Side-chain replacements in a minibinder against a Haladaptatus thermonuclease family protein

The target is a thermonuclease family protein from Haladaptatus, possibly a single domain of it. The site is a largely helical surface with adjoining loops, rich in basic and aromatic residues, and a 65-residue minibinder lays two helices against it. All structures and binding outcomes here are computed, and none has been measured.

Target sequence: MQPLEPYMTTSIASTTTVEPTATTTITEPQAGARTQTTYLRQSKTTNIDTPENSECFQARVTQVIDPTSLKINHSGKSRTVDLIGVSVPYSGQIHRKAVRYTKSQMDHQVVTVVSDPQVDTTDDSRMQAYVYIGNFMFNTDLVRIGYARVPDNQFSKRKEFMRKQQQAKHRSYGRWNTTTTTA

Starting binder: MRSPEEIERELEEIRRQQEERFREALEENPNLSGEEYRELAIEVLRSYIRALQALLDELEEEAAQ

This is the structural model for those sequences.
Amino acid sequence: MQPLEPYMTTSIASTTTVEPTATTTITEPQAGARTQTTYLRQSKTTNIDTPENSECFQARVTQVIDPTSLKINHSGKSRTVDLIGVSVPYSGQIHRKAVRYTKSQMDHQVVTVVSDPQVDTTDDSRMQAYVYIGNFMFNTDLVRIGYARVPDNQFSKRKEFMRKQQQAKHRSYGRWNTTTTTA
Amino acid sequence: MRSPEEIERELEEIRRQQEERFREALEENPNLSGEEYRELAIEVLRSYIRALQALLDELEEEAAQ
Repeated sequence: MQPLEPYMTTSIASTTTVEPTATTTITEPQAGARTQTTYLRQSKTTNIDTPENSECFQARVTQVIDPTSLKINHSGKSRTVDLIGVSVPYSGQIHRKAVRYTKSQMDHQVVTVVSDPQVDTTDDSRMQAYVYIGNFMFNTDLVRIGYARVPDNQFSKRKEFMRKQQQAKHRSYGRWNTTTTTA
Repeated sequence: MRSPEEIERELEEIRRQQEERFREALEENPNLSGEEYRELAIEVLRSYIRALQALLDELEEEAAQ
């Protein structure tokens, strides 16, 4: 059985019958369990991939500490979350754009926080995580727009992050834009 | 104080970032129902508005110096 260990529960939810696929797809579709790229309801339901031993919960962001670190409140407890898989320059124009972007997207929002067993060193006050707002993972959003690069450490979703980085490089976004003058 | 040209580039960058977010999401989810499509569009619009508001706030602070 695989009761989904309820993190967020719901269930079976997909309730309605994911039918069979009927509409969806024809044959393999959506595999909810497999293709985590189907993001539409992941943030609020059991569609988020939560490997064994991972935490998955909703929280409110109460402060953006820097482009890749957030303070959150989960059920009255405050914790700091560092975004897995992203590194932003420590100063300069891209740093300032990243600070603005992270604040604009994350501050005061309700998010879903998902840990990663390969990098999780959970304790009472600080953790590393993937953070979703709505249907979108914010970690890769920073990579997609060229504000973050993917560092060398290992984590479960590294291949997806590297693919997003390669796309951003190809499109010369953000930190990858070599035609930007230094001005 | 940013030049007019720099402001235009930042506006275009924000627009591009949000349009691509939407396009990628549609490509990754090709069989959305009409209601799911509307929810996705609303999420993208909210993100876009927040990005624009952040740029506006910076420009207003520069003007107030």

Each step makes one replacement in the incumbent, the best design so far, and is judged against it.

1. With V44I in place, the binder is predicted to underperform the incumbent. Valine and isoleucine both pack against target Phe136 from the second helix, but the pose shifts and binder Arg21 loses its hydrogen bond to target Tyr101. The extra methyl group may be awkward to accommodate.

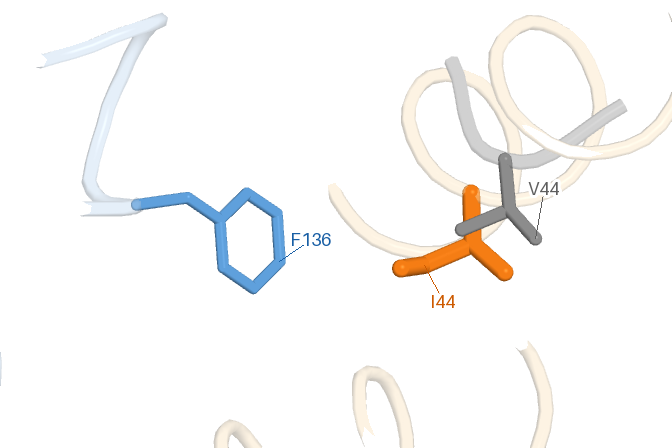
V44I beside target Phe136, with the old side chain gray, the new one orange and target residues blue. Here and below, any dashes link polar atoms that lie close in one sampled model; the description keeps to bonds found in a majority of the models.

2. On trying L32P, modelled binding drops. Neither residue makes steady target contact from this loop, yet the binder moves, gaining some contacts while its Glu20 loses a salt bridge to target Arg171. Proline's restricted backbone may alter how the loop sets the helices.

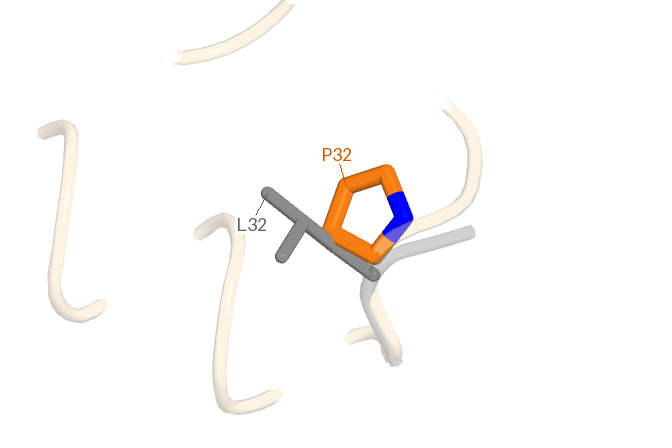
L32P, with the old binder overlaid on the new pose and no target residue close enough to draw.

3. Under Q17E, predicted affinity falls steeply. Gln17, in the first helix, packs on target Ile145, makes a backbone hydrogen bond with Arg144 and hydrogen-bonds to Tyr147. Glutamate keeps all but the Tyr147 bond. The shapes are nearly identical, so the site seems to prefer a neutral amide, which can both donate and accept hydrogen bonds.

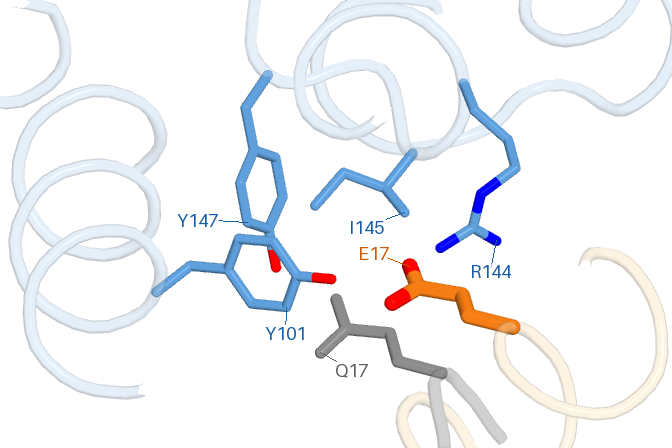
Q17E with target Tyr101, Arg144, Ile145 and Tyr147.

4. If E10L is tested, it should come out behind the incumbent. Glu10, in the first helix, forms a salt bridge with target Arg100, whereas leucine merely packs against it. The pose shifts and ion pairs farther along the helix rearrange. Nonpolar contact is apparently a poor substitute for the charge.

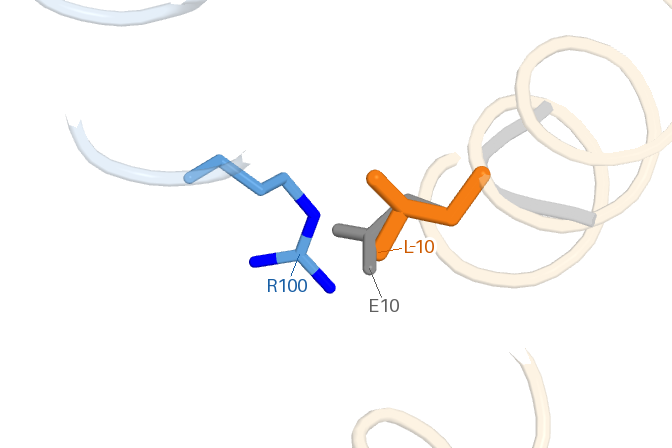
E10L and target Arg100, with the old binder overlaid on the new pose.

5. With L32I, the binder is expected to match the incumbent, which stays. Isoleucine, like leucine, has no steady target contact. Binder Glu13 gains a hydrogen bond to target Tyr147, as it does with proline, but here the Glu20 salt bridge survives. The loop seems to tolerate a conservative change.

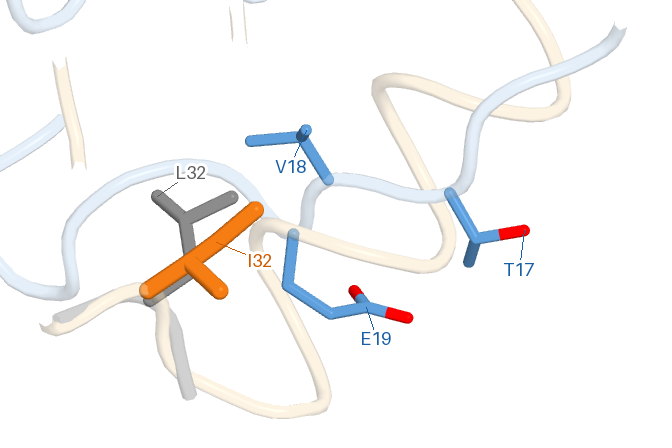
L32I near target Thr17, Val18 and Glu19, with the old binder overlaid on the new pose.

6. Q17K lowers binding in the model. Lysine only grazes target Tyr147 and gives up glutamine's contacts with Arg144 and Ile145, while binder Glu13 loses its salt bridge to target Lys97. Either charge at position 17 thus forfeits the Tyr147 hydrogen bond, which strengthens the case for the amide.

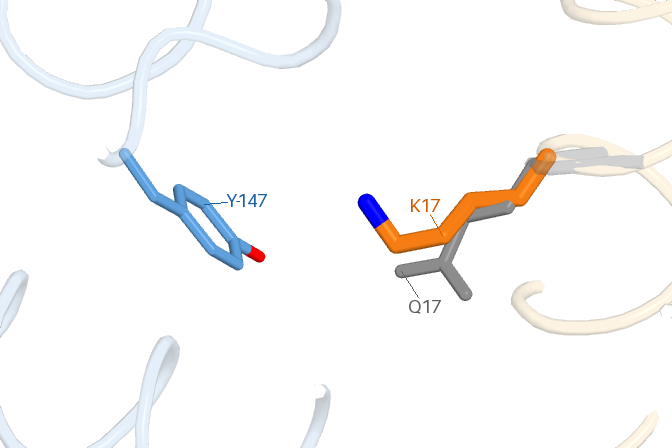
Q17K and target Tyr147, with the old binder overlaid on the new pose.

7. Under R21Y, computed affinity moves sharply downward. From the first helix, Arg21 forms a salt bridge with target Asp141, packs on Phe136 and hydrogen-bonds to Tyr101, although it lies near the like-charged Arg144. Tyrosine just packs against Arg144. Leaving Asp141 without its partner is probably a large part of the cost.

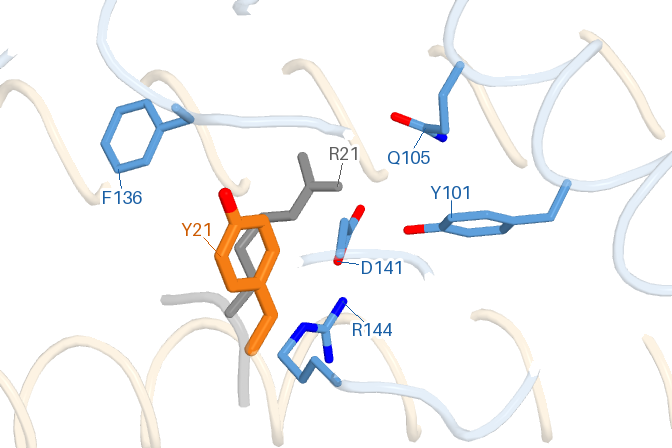
R21Y among target Tyr101, Gln105, Phe136, Asp141 and Arg144.

8. R21E should finish far behind the incumbent. No reliable pose emerges, so there are no new contacts to interpret. A carboxylate might seem suited to target Arg144, but it would presumably also face Asp141, turning an attraction into a repulsion.

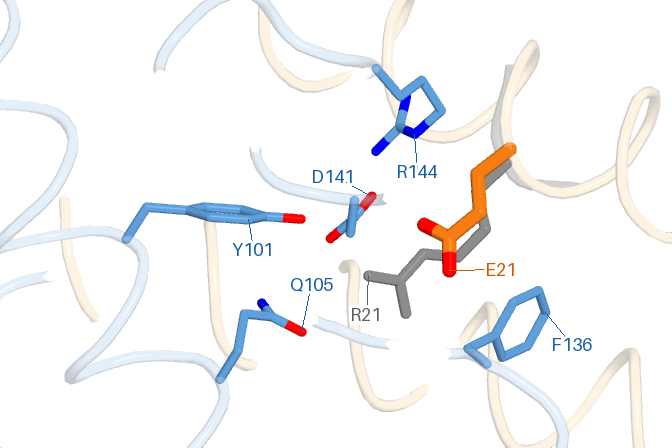
R21E with target Tyr101, Gln105, Phe136, Asp141 and Arg144.

9. With E13M, the binder is predicted to underperform the incumbent by a wide margin. The salt bridge from first-helix Glu13 to target Lys97 disappears, and methionine only brushes Tyr147. Binder Gln17 also loses its hydrogen bond to that tyrosine, so the acid may help hold this whole stretch in register.

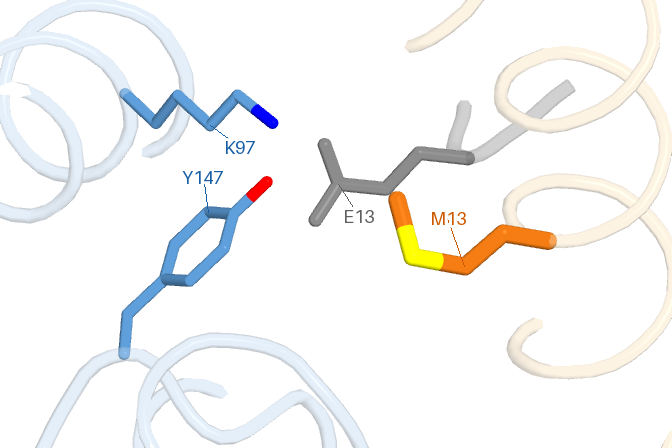
E13M with target Lys97 and Tyr147.

10. On trying L26V, modelled binding rises, and this design becomes the incumbent. Position 26, in the first helix, has no steady target contact before or after. The pose shifts and binder Leu40 gains packing against target Asn135. The smaller side chain may let the helices settle differently, though the contacts do not establish that.

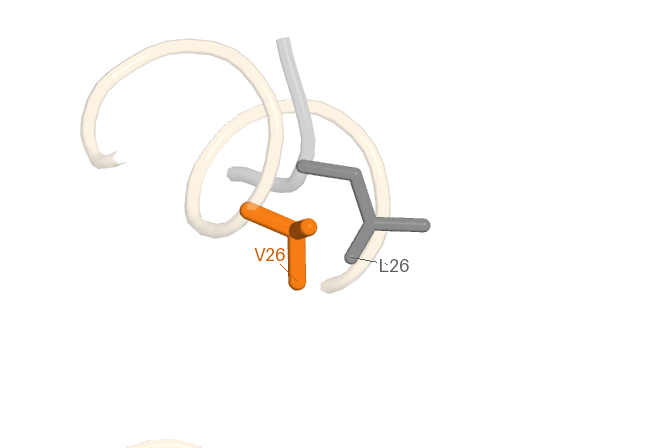
L26V, with no target residue close enough to draw.

11. Under Q18P, predicted affinity moves downward. Gln18 lightly touches target Tyr101 and Gln105, while proline makes no steady contact. Binder Glu43 also loses its packing on target Gly134 and a hydrogen bond to Asn135. Proline lacks a backbone NH and probably distorts the first helix.

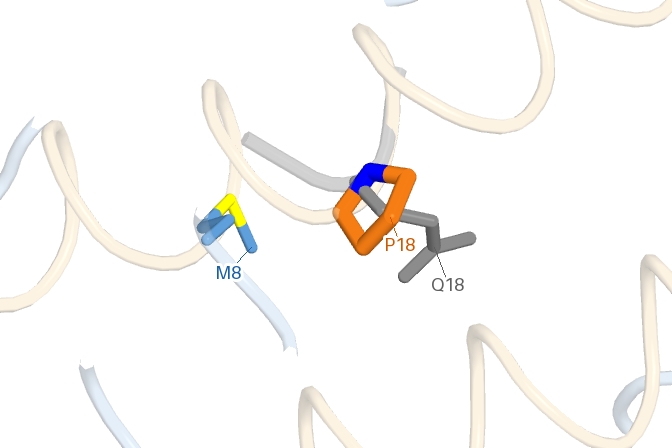
Q18P near target Met8, with the old binder overlaid on the new pose.

12. E10I should come out behind the incumbent. Isoleucine scarcely reaches target Arg100, and binder Gln17 loses its contacts with target Arg144 and Ile145 as the pose shifts. Leucine and isoleucine both sacrifice the salt bridge, which points to the missing charge as the common cause.

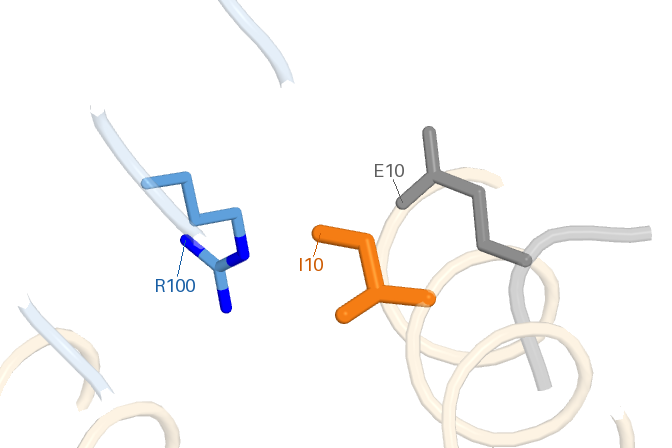
E10I and target Arg100.

13. With S47N, the binder is expected to match the incumbent, and Ser47 stays. In the second helix, asparagine keeps the backbone hydrogen bond with target Gln105 but trades serine's side-chain bond for packing. Binder Gln18 takes over from Arg21 in bonding to target Tyr101, and Arg21 turns to Gln105, so the polar network seems able to compensate.

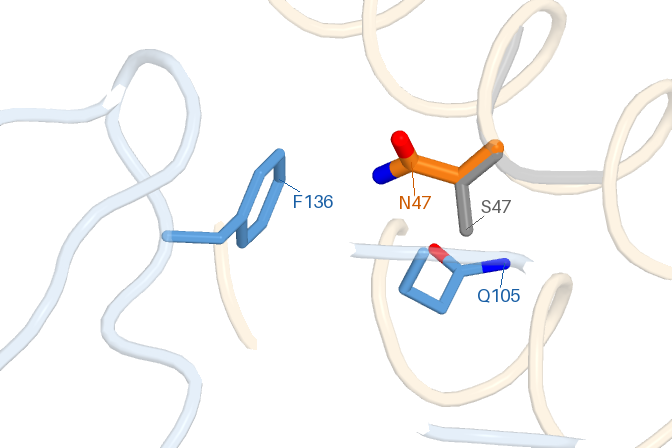
S47N with target Gln105 and Phe136, the old binder overlaid on the new pose.

14. On trying R2L, modelled binding holds steady, and the incumbent stays. Arg2, in the N-terminal loop, sits near the like-charged target Arg100, and leucine has no steady contact. Removing the apparent repulsion brings no net gain, perhaps because a terminal segment can move aside.

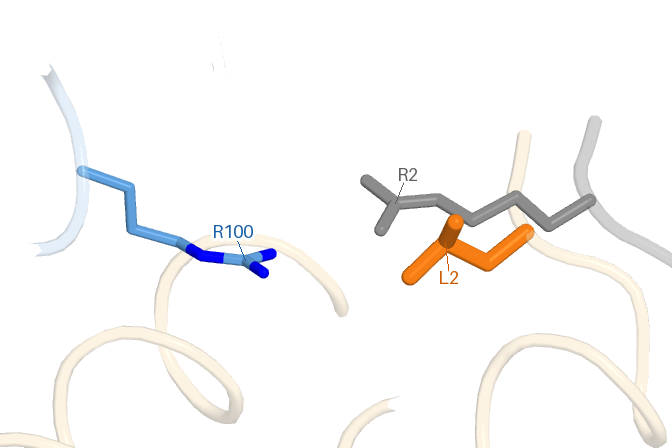
R2L and target Arg100.

15. Under R21K, predicted affinity moves upward, and this design becomes the incumbent, with Val26 retained. Lysine keeps the salt bridge to target Asp141 and the incumbent's packing on Phe136 and Arg144. The Tyr101 hydrogen bond goes, but so does the close approach of like charges at Arg144, and binder Glu13 gains packing on target Lys97. Set beside tyrosine and glutamate, this suggests that the position needs a cation and that a more compact charged group fits better.

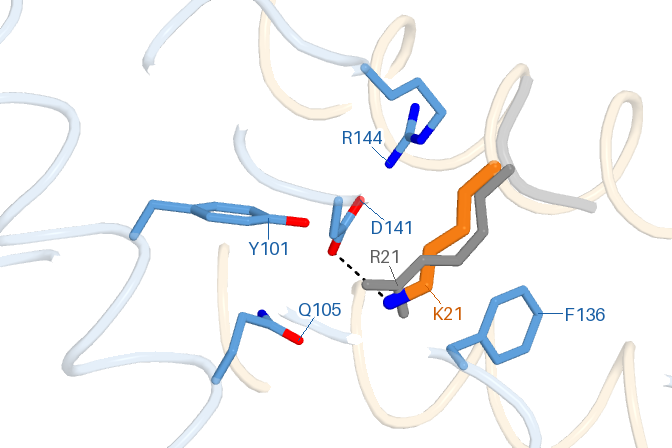
R21K among target Tyr101, Gln105, Phe136, Asp141 and Arg144.

16. If R2E is tested, it should come out level with the incumbent, which stays. Arg2 now lies near target Arg96 as well as Arg100, but glutamate pairs with neither. With positive, neutral and negative residues faring alike, this position appears to contribute little.

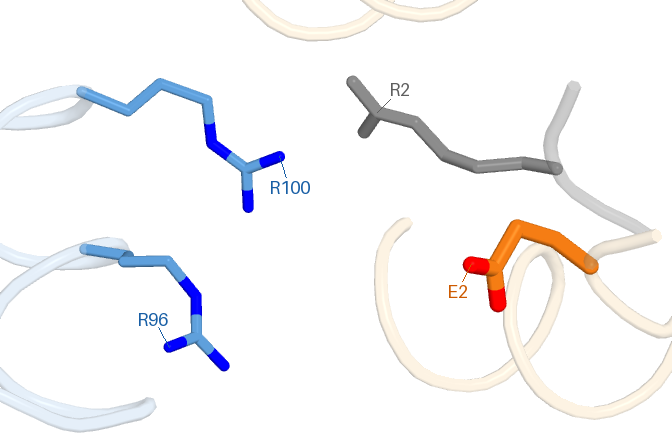
R2E with target Arg96 and Arg100.

17. With R23Q, the binder is predicted to match the incumbent, so Arg23 stays. Neither side chain makes steady target contact from this first-helix position. Binder Glu13 loses its packing on target Lys97, as it does with R2E, and that packing therefore seems dispensable.

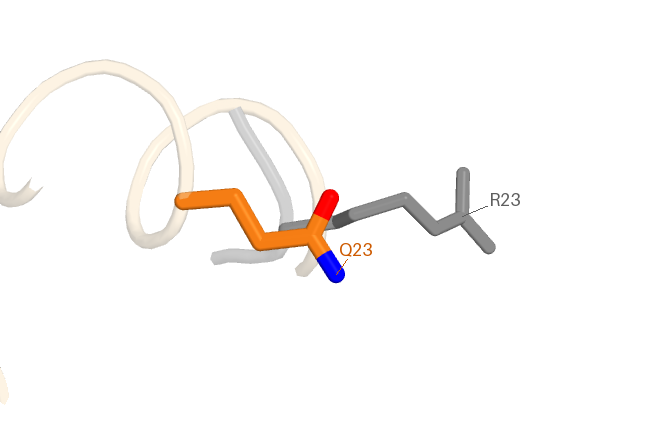
R23Q, with no target residue close enough to draw.

18. Q18A leaves modelled binding about unchanged and is not carried forward. Alanine gives up the faint contacts with target Tyr101 and Gln105, and binder Gln17 loses its backbone bond with target Arg144. Since alanine is tolerated, the setback with proline more likely reflects backbone geometry than loss of the glutamine.

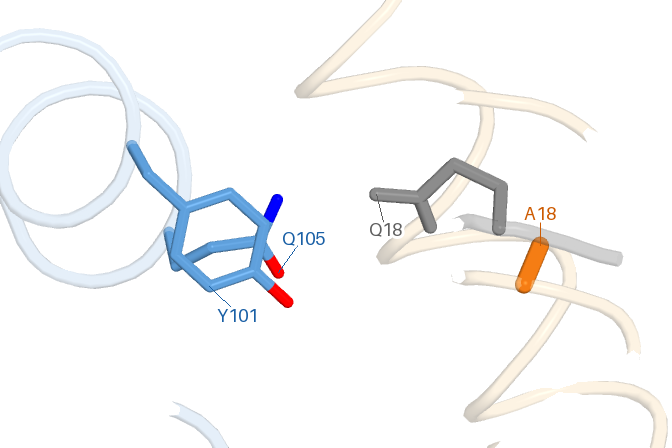
Q18A with target Tyr101 and Gln105.

The best design overall carries L26V and R21K. It is predicted to bind better than the starting binder, and its interface is modelled with confidence.

Final binder: MRSPEEIERELEEIRRQQEEKFREAVEENPNLSGEEYRELAIEVLRSYIRALQALLDELEEEAAQ

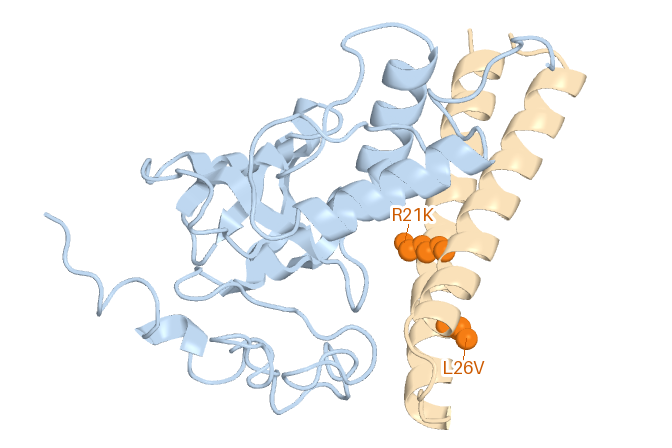
The final complex, with the target pale blue, the binder pale orange and the side chains that differ from the start as orange spheres.

The predictions favor a first helix that answers the target's charges locally. That means glutamates at binder positions 10 and 13 for target Arg100 and Lys97, a neutral glutamine at 17 for Tyr147 and Ile145, and a cation at 21, preferably lysine, for Asp141. Binder Glu20, Glu28 and Glu58 add salt bridges to target Arg171, Lys164 and Arg100, though these positions are untested.

Target Phe136 is the nonpolar center, covered by binder Ala25, Leu40, Val44 and the stems of Lys21 and Glu43. Valine is preferred to isoleucine at 44 and, away from the target, to leucine at 26. Position 47 accepts serine or asparagine against target Gln105, and positions 2, 18 and 23 allow some latitude. The predictions argue against hydrophobic residues at 10 or 13, either charge at 17, tyrosine or glutamate at 21, and proline at 18 or 32.